Biochemist: The target is proteinase inhibitor I42 chagasin domain-containing protein.

Target sequence: MKKIFFYLIILFSFSCSFAQNKPTFSVVGNPINKEKLLKNKRLDISKIKVENISNKPIYLVWETVSNTFPKEWDCSMCQHGACQIGIPKGSAFNKLNADQQGFIAIHVIPVNKSGNGIVKFKIYDKANPDYAKILTFEVEVL

Starting minibinder: NPEEEEDKENAEDAAMYLVMRALRKRGIKASDKEIKEAVAEVMARLKNYADIDELERVVDEVVGEL

A model of the two together, with the target as the first chain:
Amino acid sequence: MKKIFFYLIILFSFSCSFAQNKPTFSVVGNPINKEKLLKNKRLDISKIKVENISNKPIYLVWETVSNTFPKEWDCSMCQHGACQIGIPKGSAFNKLNADQQGFIAIHVIPVNKSGNGIVKFKIYDKANPDYAKILTFEVEVL
Amino acid sequence: NPEEEEDKENAEDAAMYLVMRALRKRGIKASDKEIKEAVAEVMARLKNYADIDELERVVDEVVGEL
Repeated sequence: MKKIFFYLIILFSFSCSFAQNKPTFSVVGNPINKEKLLKNKRLDISKIKVENISNKPIYLVWETVSNTFPKEWDCSMCQHGACQIGIPKGSAFNKLNADQQGFIAIHVIPVNKSGNGIVKFKIYDKANPDYAKILTFEVEVL
Repeated sequence: NPEEEEDKENAEDAAMYLVMRALRKRGIKASDKEIKEAVAEVMARLKNYADIDELERVVDEVVGEL
């Protein structure tokens, strides 16, 4: 009887501890960015901003969860001062200090290829991975 | 000036992509440090951060000097 009651108290306390984690970042505005451009566009820039809403530095991680961009599009993914050619699988953001904003930017040169493409990223704080957001970039090239 | 700071941020981010693209087209291998130095030189030469034609031209100039 006492051991069973002790286990129930521990489990209940453990569950309450998991429910107490609060978000450390937010998406600034719409988590979905939609672009419409012509196939001869020289360079398209689309960006979604995030903000550290905590009182200490955070380290965000991003992961590509889907990418339907036509292979003919020349593109890159940048996260406030760090770029990779194409749409890679994932990386870390640079440190975001308290109240600092960061971003993901997608650059597209359609290279005369019409079509539709969608890229989705999962974003989370390395210290709090259960709180994640999906950022979506939709590109229509006419 | 918030508008100029946004334009500068966009230009710097695009410059990194365009530098990397220009190096790739020329078959030049560069370290992350060399790429960042090239981007800093591009940004130092830009007169109008919102001018994409200037940005592309300056990127080609800087990469062509490597």

Structural biologist: Every structure and binding effect here is computed rather than measured.

Biochemist: Binder D13 touches target C78, F103 and H107, while binder Y17 lies among target L43, I85 and I109 and hydrogen-bonds to D74. Would D13S with Y17F be an upgrade?

Structural biologist: Yes, a predicted upgrade, making this the parent sequence. S13 and the binder's A14 backbone hydrogen-bond to target H107. F17 keeps the pocket without the D74 bonds. This design alone cannot separate the swaps.

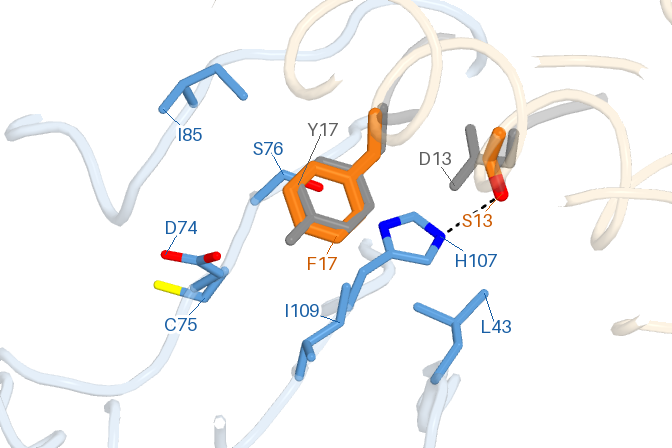
Y17F and D13S near target D74, I85 and H107, with old side chains gray, new ones orange and target residues blue. These views use one predicted model apiece and draw its polar contacts as dashes; the description keeps to bonds found in a majority of the models.

Biochemist: Binder E9 forms a salt bridge with target K47, and binder M20 touches target I85. Is the E9I, M20W variant a poorer binder than the parent sequence?

Structural biologist: Yes, far poorer in the prediction. The bridge disappears, and W20 meets target D74 and I85 while binder F17 loses I85. Lost charge pairing or crowding could be responsible.

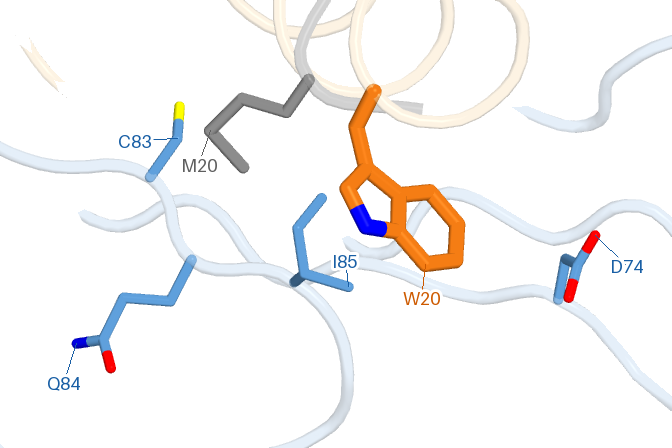
M20W beside target D74, C83 and I85.

Biochemist: Binder A14 bonds to target H107 through its backbone. Which direction does binding move with A14M?

Structural biologist: Sharply downward, as modelled. M14 reaches target D44 and H107, but binder F17 and I52 both lose target L43. The longer side chain probably disturbs how the helix seats.

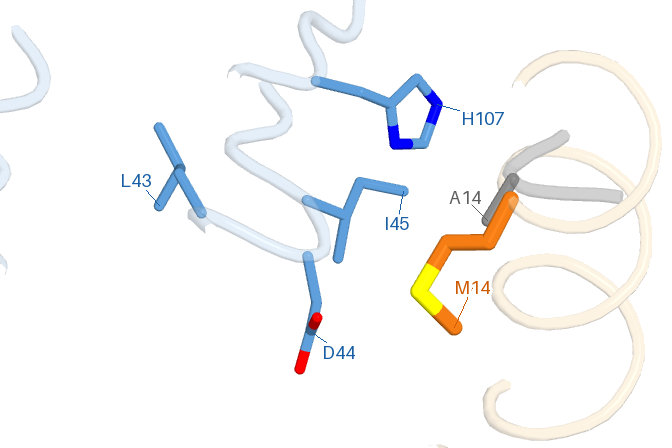
A14M near target L43, D44 and H107.

Biochemist: Binder F17 fills the pocket beside target D74. Should F17Y be considered a gain-of-binding variant?

Structural biologist: No, predicted binding is neutral, so F17 stays. The hydroxyl restores the D74 hydrogen bonds, perhaps only repaying the cost of shedding water. That points to D13S as the source of the earlier gain.

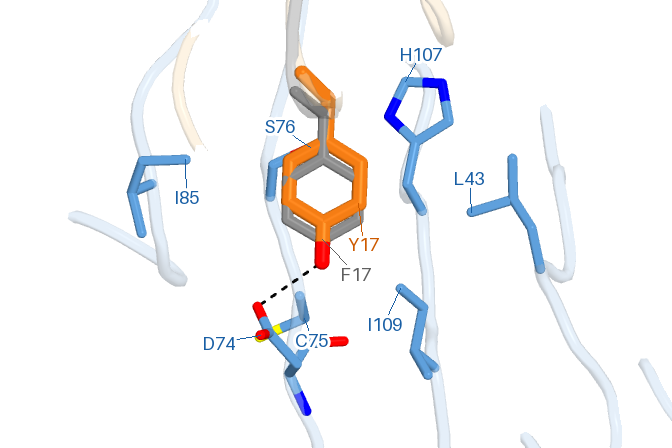
F17Y among target D74, I85 and I109.

Biochemist: Binder N10 hydrogen-bonds to target K47, M16 touches target C83, and R21 pairs with target D74. Suppose someone swaps in N10M, M16F and R21K. Is that an upgrade?

Structural biologist: No, a large predicted downgrade. No reliable binding arrangement emerges, so contacts cannot explain it.

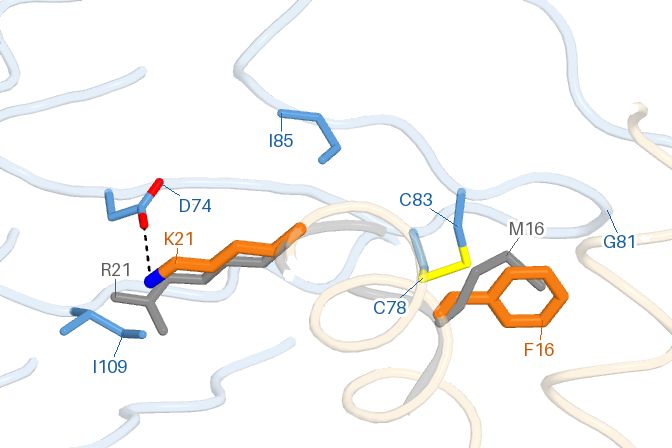
R21K and M16F with target D74, C83 and I109.

Biochemist: Binder S13 and F17 both contact target H107, the serine through a hydrogen bond. Is the S13V, F17H variant a poorer binder?

Structural biologist: Yes, it is predicted to be much poorer. V13 cannot make that bond. H17 bonds to target S76 and H107 but gives up L43 and I85, so the new polar contacts may not repay the losses.

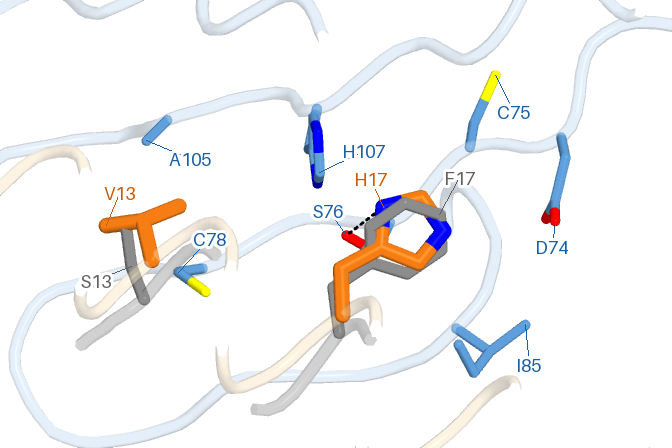
F17H and S13V near target S76, C78 and H107.

Biochemist: On the binder's third helix, E56 forms a salt bridge with target R42. Which way does binding move with E56F?

Structural biologist: Upward in the prediction, and F56 joins the parent sequence. Its ring rests against target R42, L43 and I109. Covering that hydrophobic patch seems worth more than the charge pair.

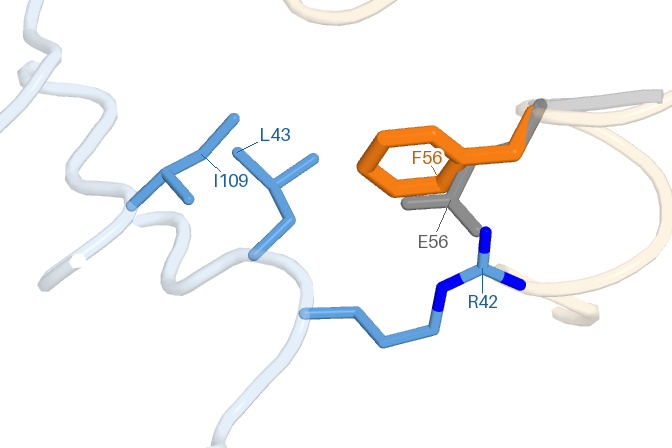
E56F beside target R42, L43 and I109.

Biochemist: Binder E6 pairs with target K47 and K49. Does E6W count as a gain of binding?

Structural biologist: No, it is expected to lose binding. Tryptophan finds no lasting contact, and the missing salt bridges are the likely cost.

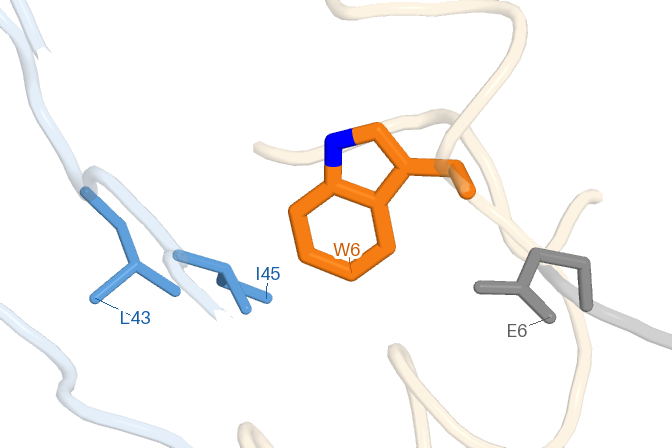
E6W with target L43 and I45, the old binder overlaid on the new pose.

Biochemist: Binder S13 bonds to target H107, and binder D53 pairs with target R42. Would S13I plus D53W be an upgrade?

Structural biologist: No, a steep computed downgrade. Both swaps remove polar groups, but the modelled complex is too uncertain to show a cause.

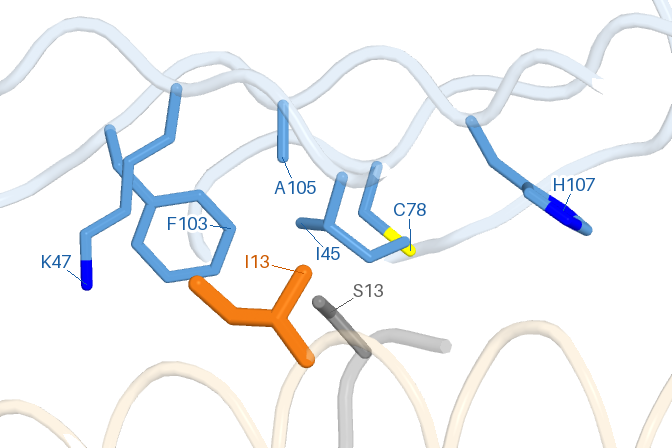
S13I near target C78, F103 and H107.

Biochemist: Binder F17 and R24 touch target I85, and binder F56 covers target R42, L43 and I109. Is a design with F17W, R24K and F56D a poorer binder?

Structural biologist: Yes, far poorer, as computed. W17 reaches target R42 and V108 but leaves L43 and I85, and K24 has no stable partner. D56 pairs with target R42 without covering the hydrophobic patch. An oversized ring and lost nonpolar contact may both contribute.

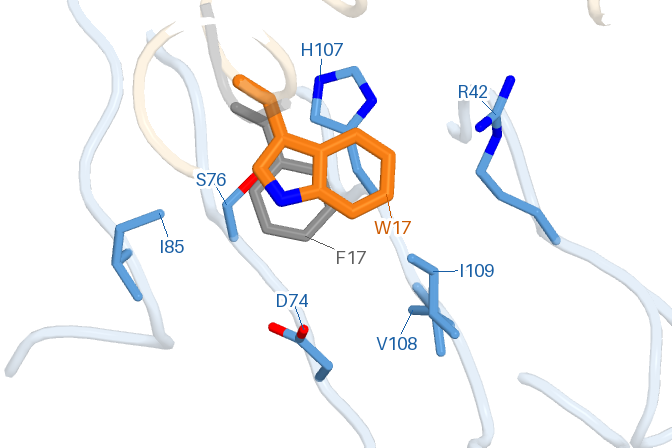
F17W among target R42, I85 and V108.

Biochemist: Binder N10 contacts target I45 and K47, L18 grazes target L43 and I109, and I52 leans on target L43. Where does binding go with N10E, L18I and I52L?

Structural biologist: Far downward, by prediction. E10 gains a salt bridge to target K47, I18 and L52 stay near target L43, and binder F56 loses target I109. These modest changes don't readily explain such a drop.

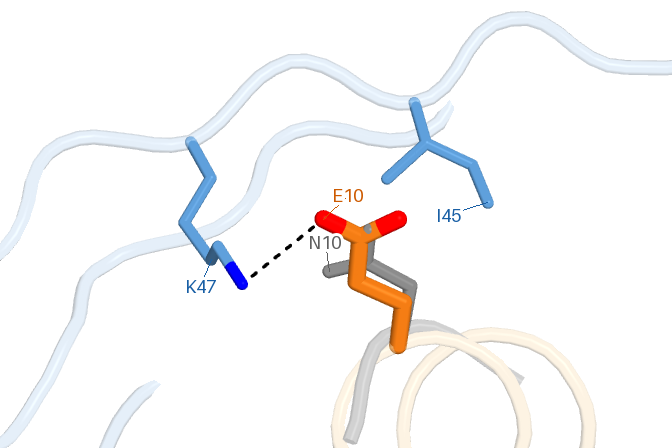
N10E beside target I45 and K47.

Biochemist: Binder A14 sits against target I45 and H107, with binder F17 in the neighboring pocket. Is A14Y with F17Y a gain-of-binding variant?

Structural biologist: No, predicted binding falls heavily. Y14 adds contacts, including a hydrogen bond to the target's I45 backbone, but binder S13 loses target C78 and F56 loses target I109. Since F17Y alone is neutral earlier, bulk at 14 is the likelier cause.

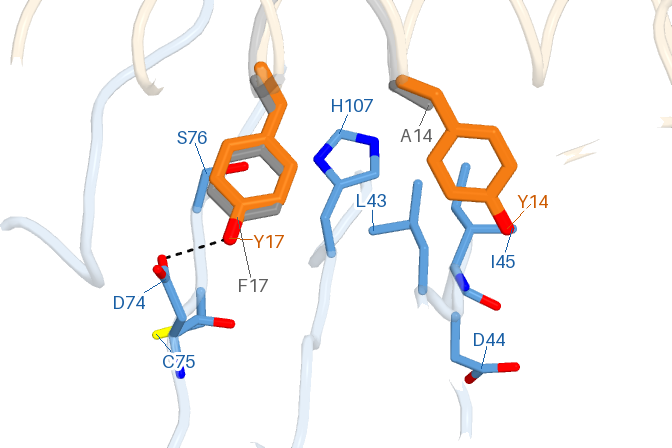
F17Y and A14Y near target I45, D74 and H107.

Biochemist: Binder R24 rests on target I85. Suppose someone swaps in R24K alone. Is that an upgrade?

Structural biologist: No, more of a wash in the prediction, so R24 stays. Lysine lets go of I85, suggesting that this contact matters little.

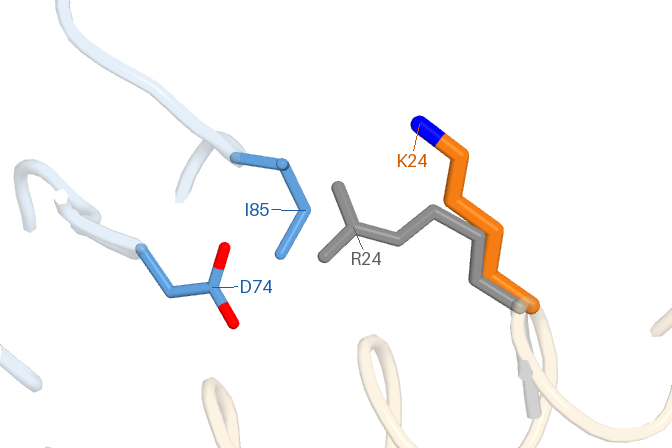
R24K with target D74 and I85.

Biochemist: Binder E3 and L23 have no consistent target contact, while F17 sits beside target D74. Is the E3Q, F17Y, L23A variant a poorer binder than the parent sequence?

Structural biologist: No, it is a better predicted binder, and all three swaps carry forward. Y17 regains the D74 hydrogen bonds, binder S13 loses target C78, and Q3 and A23 stay off the interface. Given the earlier neutral F17Y, the contacts don't explain the gain.

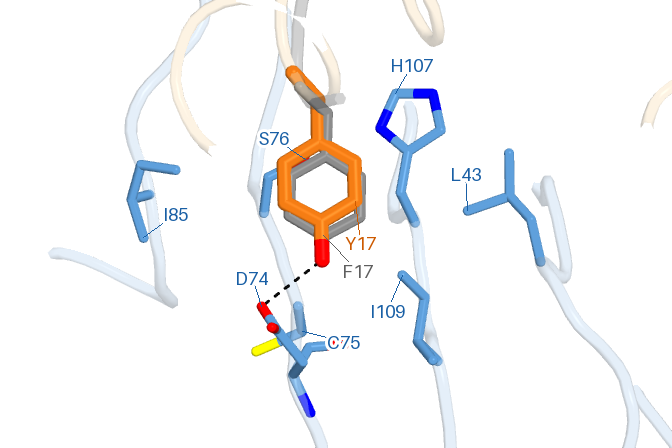
F17Y near target D74, S76 and H107.

Biochemist: Binder R21 pairs with target D74, and both R21 and binder F56 touch target I109. Which direction does binding move with R21Y and F56E?

Structural biologist: Steeply downward in the prediction, with no dependable pose to inspect. F56E undoes a favorable swap, but R21Y's share is unknown.

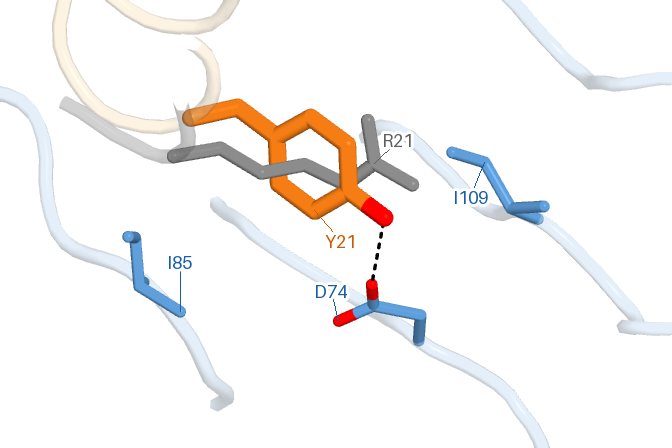
R21Y with target D74, I85 and I109.

Biochemist: Binder A14 nestles against target I45, and binder F56 against target R42, L43 and I109. Should A14L with F56P be considered a gain of binding?

Structural biologist: No, a large loss is predicted. L14 meets target D44 and H107, while P56 only brushes target R42. Binder Y17 and I52 lose target L43, and binder D53 loses its salt bridge. Bulk at 14 may again unseat the binder, and proline may distort the third helix.

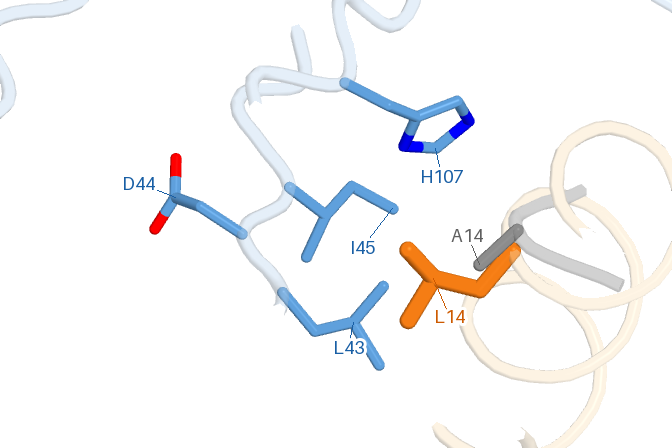
A14L near target D44, I45 and H107.

Biochemist: Which design comes out best overall?

Structural biologist: The one carrying E3Q, D13S, L23A and E56F, with the original Y17. It is predicted to bind far better than the start, with a confidently modelled interface.

Final sequence: NPQEEEDKENAESAAMYLVMRAARKRGIKASDKEIKEAVAEVMARLKNYADIDELFRVVDEVVGEL

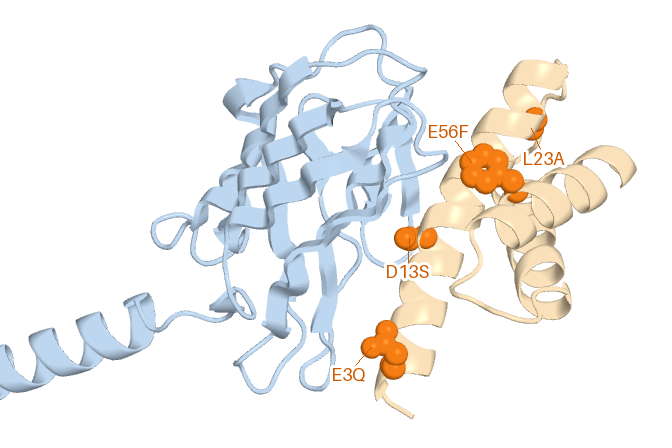
The final complex, with the target pale blue, the binder pale orange and side chains that differ from the start as orange spheres.

Biochemist: What does this target want from a binder?

Structural biologist: The predictions favor a first helix lying close against the target's strands, with serine at binder position 13 and alanine at 14 beside target H107. Position 17 suits phenylalanine or tyrosine, set among target L43, I85 and I109. From the third helix, binder F56 extends that hydrophobic contact alongside I52.

Around this core, they favor glutamate at binder position 6 for target K47 and K49. Binder E9, R21 and D53 also pair with target K47, D74 and R42, respectively, though their importance is never isolated. The predictions argue against bulk at 14 and, less certainly because the swaps come in combinations, against branched hydrophobic residues at 13, histidine or tryptophan at 17, and aspartate or proline at 56.